# Fitting a Helical Minibinder to Pyridoxamine 5-Phosphate Oxidase

How does a small protein hold a surface that is oily in some places and charged in others? This site on an actinomycete pyridoxamine 5-phosphate oxidase mixes aromatic rings and prolines with arginine, lysine and glutamate. A binder has to cover the nonpolar parts while leaving the charges with partners or water.

Target sequence: MPGPMSPAGRAAFLAASHVAILSVAGADGRPPLSSPVFYHYEPGGDLTFFTNTQGRKTRKAELIAAAGAVTVTVQTEDMPYKYVTIEGSVVSSGPATPDAMKKIAERYMPAEYADGFVQGEFAHPESAPVLYTVRPQRWFSSDLSEEPA

Starting binder, 92 residues: DDDDIEEDFEYYMFLLALKAIEYLKKFKYLEEKGRKLSEKEKEELLEEAKEELEKLIEEFIEENGEGSPHFEEMLEKKKDGLMEQLEKLIKK

This is the structural model for those sequences.
């Protein structure tokens, strides 16, 4: 039977390179908003992700502020199938720094490409990346791979 | 409405980045296997990447129609920046 990962195993999985799905409670009868994000996480710490808009308050930003909490899910798309979901509180939000953005980008791309990527996120005068910090509070996970003998 | 277009724009900004990363990973995989691409093969890979990013912008335009010229311009600038960095790494 597949089962939950160990605490060390789920933290290591979240720390590996995945595209995450962010979900936040909806409003006005609409279902939760779900959106892919790039993120950074190290075991024992908080998860960070960013959004980038035209410098306007987006519905995503309003929902995150109203809820004060989000879920973040990562998974494998090939065997062995695994997933980890965290429920967490948003403990801070504000203008991203280049250093925080680079920590996120380097999880997905080599350092020299990450520099250009970060530059691009700051290049448009009306667009400003916003960094969110999420403190994990509840964990859900499953490893659907073959059982050990 | 305007909130939905902004959310869709943000999604397509993410998709452009992800697609560019996909092509960077394809290139690195080939180099890791000892395959040294010719200059022509590098140009073909870059042109394929550019076409895929252009398709994503076309999808955004189709889904949102008129009224999004500013978002279209921002997506185009993002594509150009992603392609410039990709070209620098692949042709290095």

Every structure and effect on binding here comes from computer prediction, not experiment. The binder meets the target with helices 1 and 3. Substitutions always belong to the binder, and each variant is built on and compared with the incumbent, the best design so far.

## Along helix 1 and across to helix 3

Q: What does E6→Y/I21→Y do? E6 forms a salt bridge with target R56, and I21 rests against target F38, Y108 and M109.

A: Predicted affinity is about the same, and the starting design stays. The binder shifts, putting Y6 against target T53, Q54 and R56, and Y21 against M109, P110 and Y113. Binder E7 finds backbone hydrogen bonds, but salt bridges to target R30 and R59 disappear. The rings seem to trade one fit for another.

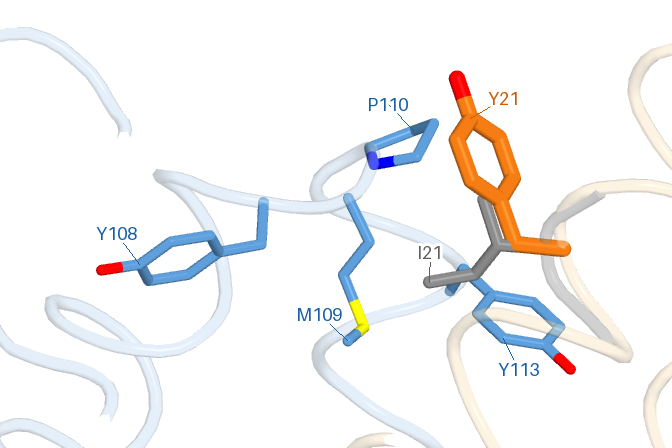
I21→Y near target Y108, M109, P110 and Y113, with the old binder overlaid on the new pose, the old side chain gray, the new orange and the target blue. Only one of the repeated predictions is pictured each time, with dashes for its possible hydrogen bonds; only those that persist from model to model count as bonds in the text.

Q: How does A17→T/Q85→N fare? A17 touches target F38 and F117, while Q85 lies against target Y113 and G116.

A: It scores above the starting design and becomes the incumbent. T17 meets the same rings with a larger side chain. N85 keeps its neighbors and adds a hydrogen bond to the G116 backbone, which the shorter amide may be better placed to reach. Either change could be responsible.

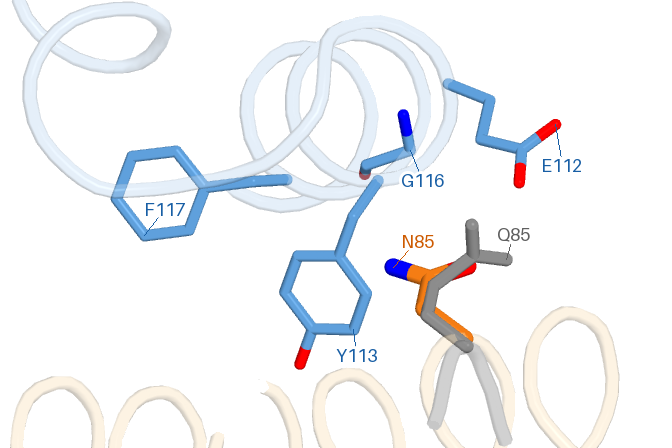
Q85→N beside target E112, Y113, G116 and F117.

## The polar margins

Q: What about H70→N/K77→L? H70 only grazes target R56 and E126, and K77 grazes target H124.

A: The calculation has no real preference, so the incumbent stands. N70 has no lasting contact, while L77 settles against H124. That extra packing may be too peripheral to matter.

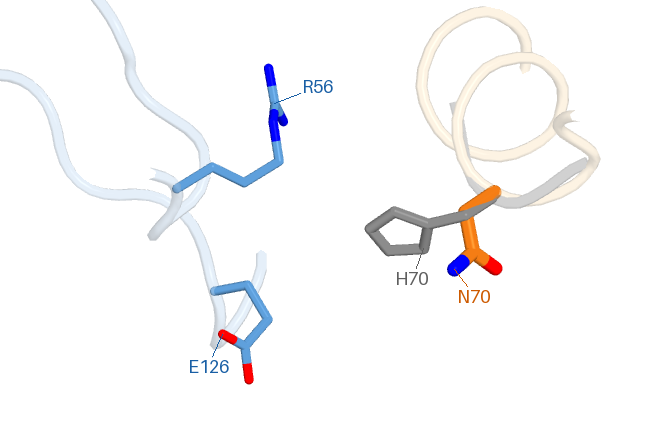
H70→N near target R56 and E126.

Q: What happens with E7→H/M74→Q? E7 pairs with target R59, and M74 lies against target E126.

A: Predicted affinity holds level, and neither is kept. H7 leans on target L33 and Q74 on target Q54. Either the R59 salt bridge is worth little, or the new contacts make up for it.

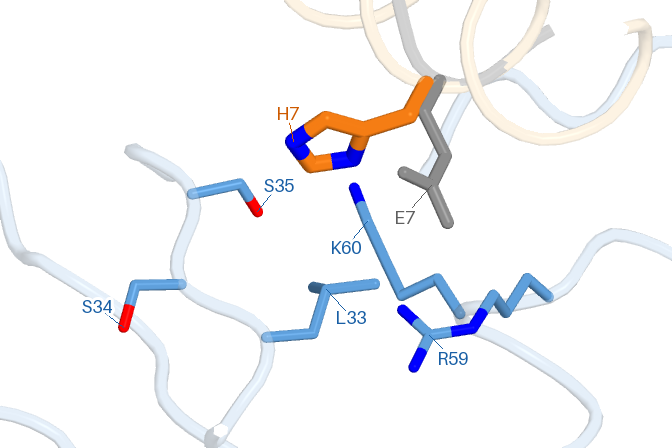
E7→H among target L33, S34, S35, R59 and K60.

## Around target Y113 and E121

Q: How does L24→W/H70→E compare? L24 sits against target P110 and Y113, while H70 brushes target R56 and E126.

A: Predicted affinity falls, and the pair is dropped. E70 gains a salt bridge with R56, but W24 touches only P110, and binder N85 loses its hydrogen bond to target G116. Tryptophan may be too bulky here, though its effect cannot be separated from the glutamate's.

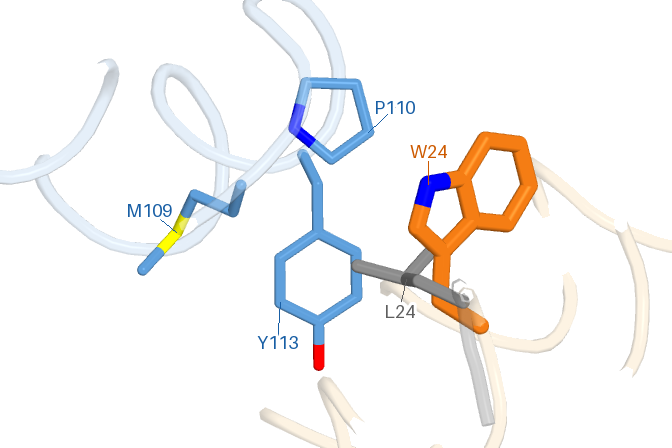
L24→W beside target M109, P110 and Y113.

Q: What follows from K77→Y/K78→E? K77 skims target H124, and K78 forms a salt bridge with target E121.

A: The variant scores alongside the incumbent, which stays. Y77 rests on H124, while E78 puts negative charge near E121. Binder L82 gains packing against target Y113 and F117 as binder L18 leaves target F38. Repulsion may be softened by water or offset by the repacking.

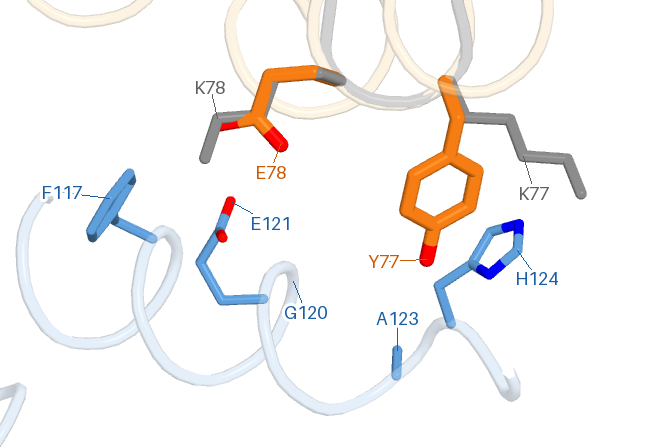
K77→Y/K78→E near target F117, G120, E121, A123 and H124.

Q: And A20→R/L82→V? A20 makes slight contact with target Y113, and L82 shares a backbone hydrogen bond with it.

A: Predicted binding hardly moves, so both are set aside. R20 lies against target F117 and pairs with E121, and helix 1 picks up other contacts. However, V82 disengages, and binder N85 and L86 lose their packing on Y113. Gains on one helix appear to cancel losses on the other.

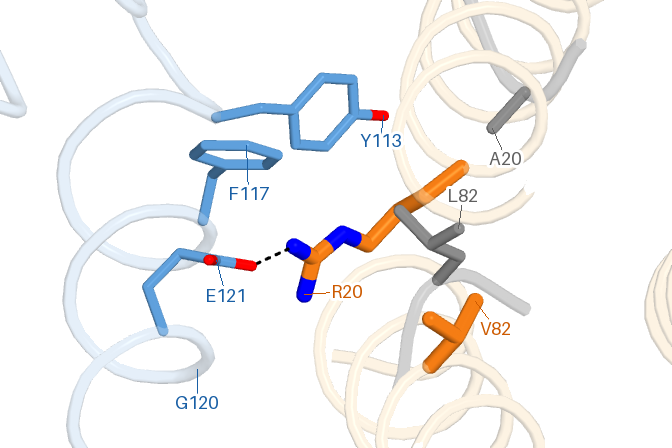
A20→R/L82→V near target Y113, F117, G120 and E121.

Q: What is the effect of T17→V/K77→V? T17 contacts target F38 and F117, and K77 just reaches target H124.

A: The calculation rates it about equal, leaving the incumbent in place. V17 meets the same rings, V77 has no stable partner, and binder E6 loses its bridge to target R56. Valine resembles threonine in shape, suggesting that the hydroxyl at 17 is dispensable.

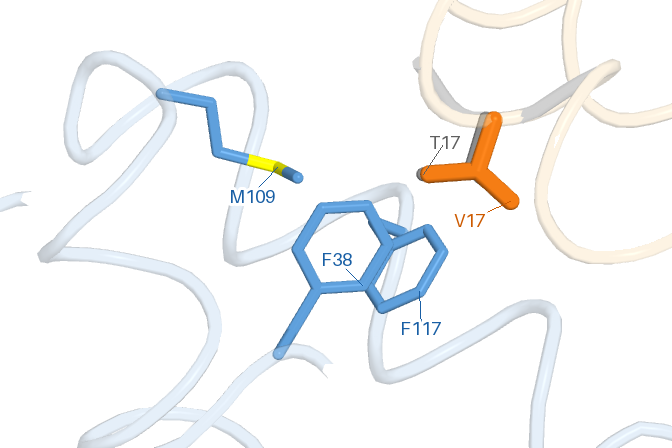
T17→V beside target F38, M109 and F117.

## The basic patch at target R56, R59 and K60

Q: Where does E10→R/K78→R land? E10 forms a salt bridge with target K60, and K78 with target E121.

A: It scores below the incumbent and is discarded. R78 preserves its bridge. R10 touches target T53 and hydrogen-bonds to the N52 backbone, but brings positive charge close to R56. Binder N85 also pulls away from target G116. Repulsion at position 10 is a plausible cause, though it is not tested alone.

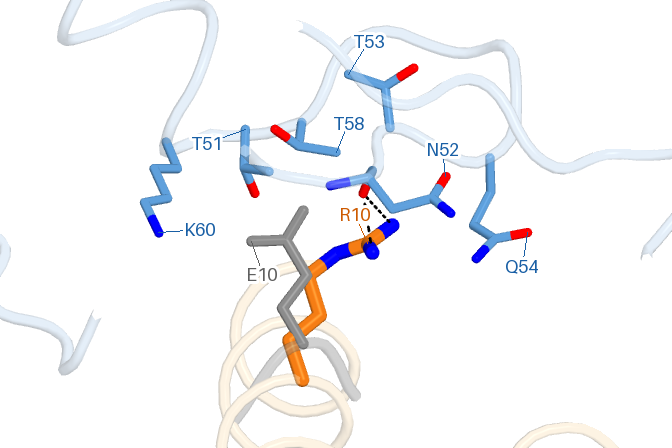
E10→R among target T51, N52, T53, Q54, T58 and K60.

Q: What comes of E10→N/K77→L? Again E10 starts paired with target K60, and K77 lightly touches target H124.

A: Predicted affinity is essentially unchanged, and the incumbent remains. N10 only brushes target N52, while L77 rests on H124. Losing the K60 bridge is tolerated here, so that loss alone probably does not explain the previous result.

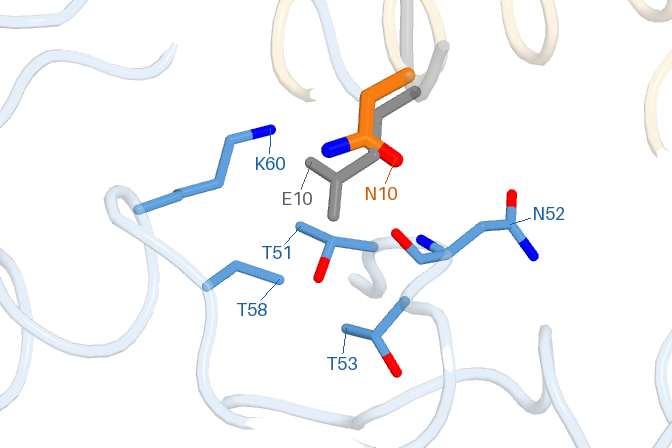
E10→N among target T51, N52, T53, T58 and K60.

Q: How about E7→K/L86→M? E7 bridges to target R59, and L86 lies against target Y113.

A: This pair is neither favored nor disfavored, and is not retained. K7 lies against target L33, as histidine did, while M86 scarcely reaches Y113. Position 7 seems tolerant, perhaps because its side chain has a nonpolar neighbor to lean on.

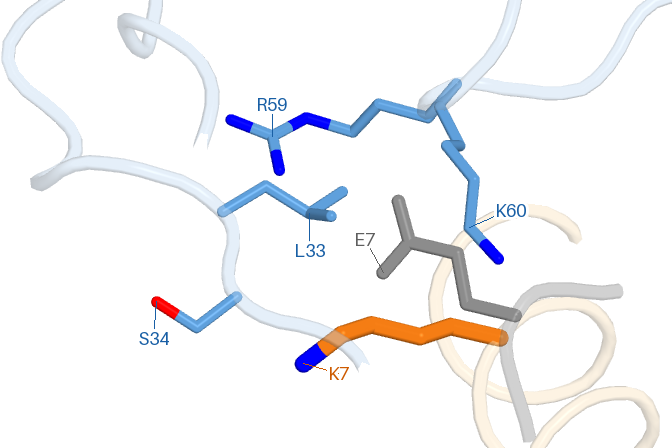
E7→K among target L33, S34, R59 and K60.

Q: What does E6→Q/F71→R bring? E6 touches and forms a salt bridge with target R56, which F71 only grazes.

A: The pair is predicted to boost binding and becomes the incumbent. Q6 rests against target T58, while R71 sits near the like-charged R56. Giving up a salt bridge and adding apparent repulsion would normally hurt, so these contacts do not explain the gain.

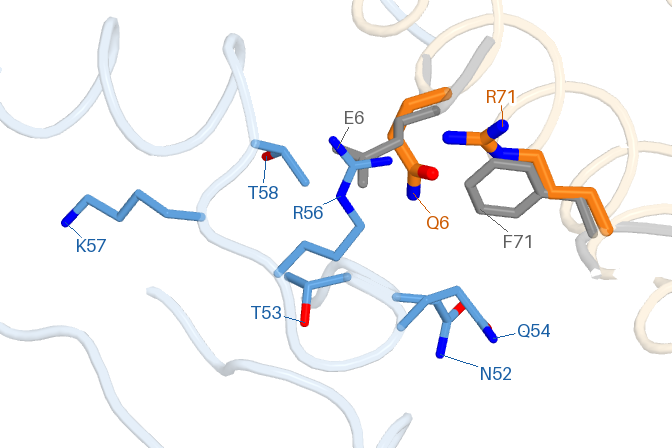
E6→Q/F71→R near target N52, T53, Q54, R56, K57 and T58.

## The nonpolar surfaces at target P36, P110 and Y113

Q: How does L24→V/K77→R perform? L24 contacts target P110 and Y113, and K77 now rests on target H124.

A: Predicted affinity rises, making this the incumbent. Both new residues keep the same partners. Binder M13 reaches target N52 and binder H70 hydrogen-bonds to target E126, while binder L86 and L89 leave Y113. A smaller residue at 24 may let the helices settle differently, but arginine could also contribute.

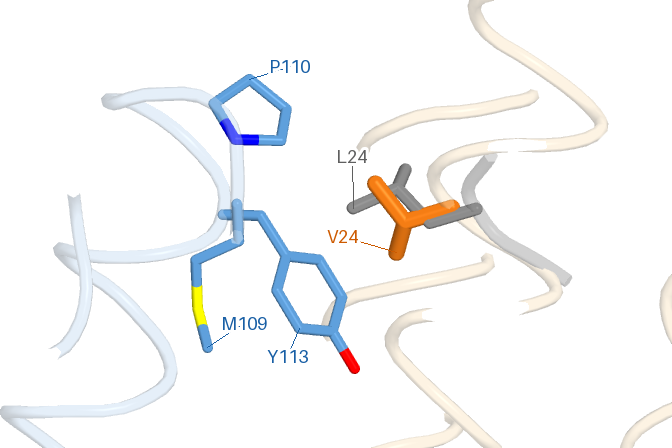
L24→V beside target M109, P110 and Y113.

Q: What results from Y11→I/L89→V? Y11 lies against target P36, and L89 against target E112.

A: The variant scores about level and is not adopted. I11 nearly loses P36, while V89 touches both E112 and Y113. Binder N85 and L86 gain contacts with Y113, but polar links to target R56 and E126 lapse. These changes may balance.

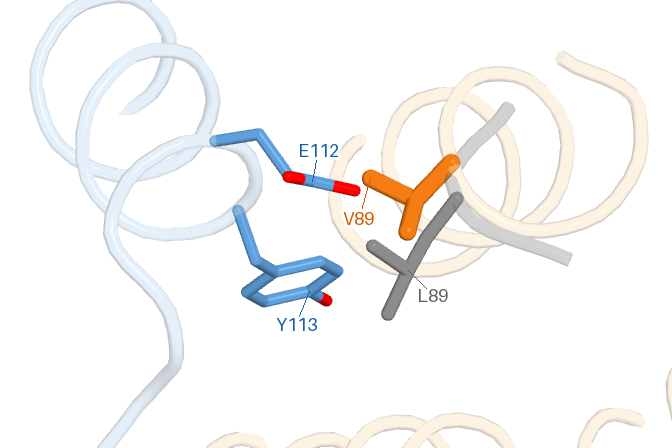
L89→V, from Y11→I/L89→V, beside target E112 and Y113.

Q: What about A49→L/L89→V? A49, in helix 2, has no persistent target contact, and L89 touches target E112.

A: Predicted affinity again stays flat, and the incumbent holds. L49 makes no stable contact either. V89 and L86 reach Y113, and binder N85 moves its hydrogen bond from the backbone of target G116 to that of Y113. More contact with this tyrosine does not seem sufficient for a gain.

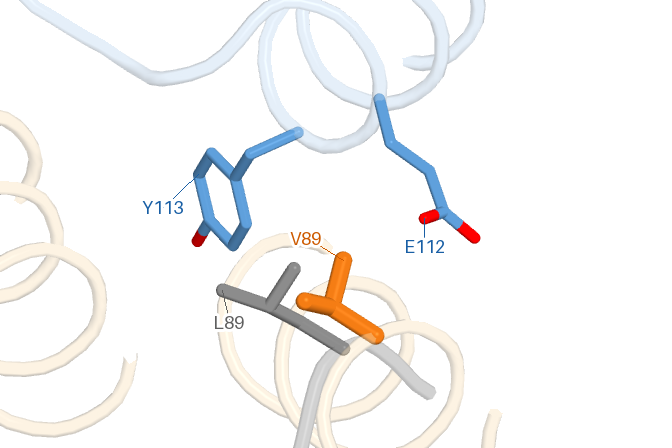
L89→V, from A49→L/L89→V, beside target E112 and Y113.

## The whole interface

The best design carries A17→T/Q85→N, E6→Q/F71→R and L24→V/K77→R. It scores far above the start, with a confidently predicted interface.

Final sequence: DDDDIQEDFEYYMFLLTLKAIEYVKKFKYLEEKGRKLSEKEKEELLEEAKEELEKLIEEFIEENGEGSPHREEMLERKKDGLMENLEKLIKK

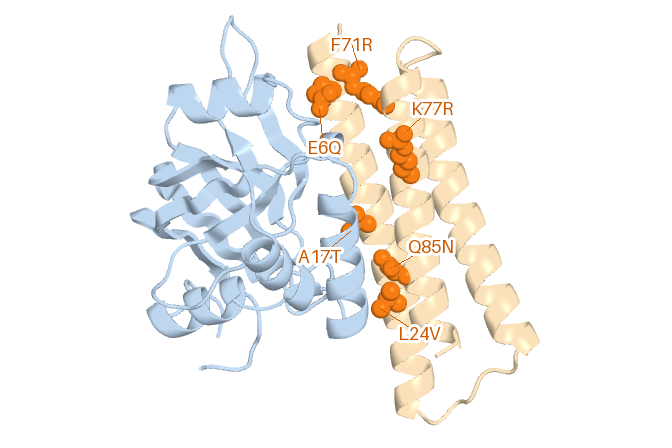
The final complex, with the target pale blue, the binder pale orange and side chains that differ from the start as orange spheres.

The predictions favor a nonpolar stripe along binder helix 1. F14 covers target V19, P36, V37 and F38, with L18 and I21 also on F38, although F14 and L18 are never varied. Position 17 suits a small branched residue, threonine or valine, against target F38 and F117. Position 24 suits a compact aliphatic one against target P110 and Y113.

Around that stripe, the favored design is polar. Binder Q6 hydrogen-bonds to target T53 and R56, and N85 to the G116 backbone. Binder D2, D4, E7 and E10 face the target's basic residues, K78 pairs with target E121, and R77 lies on target H124. R71 belongs to a favored pair, but its role is unclear.

The calculations suggest avoiding tryptophan at 24 together with glutamate at 70, and arginine at 10 together with arginine at 78. Since every substitution comes in a pair, individual credit remains uncertain. Several salt bridges can be lost with no net predicted cost, and gaining one guarantees nothing: this target appears to reward how well both helices fit together.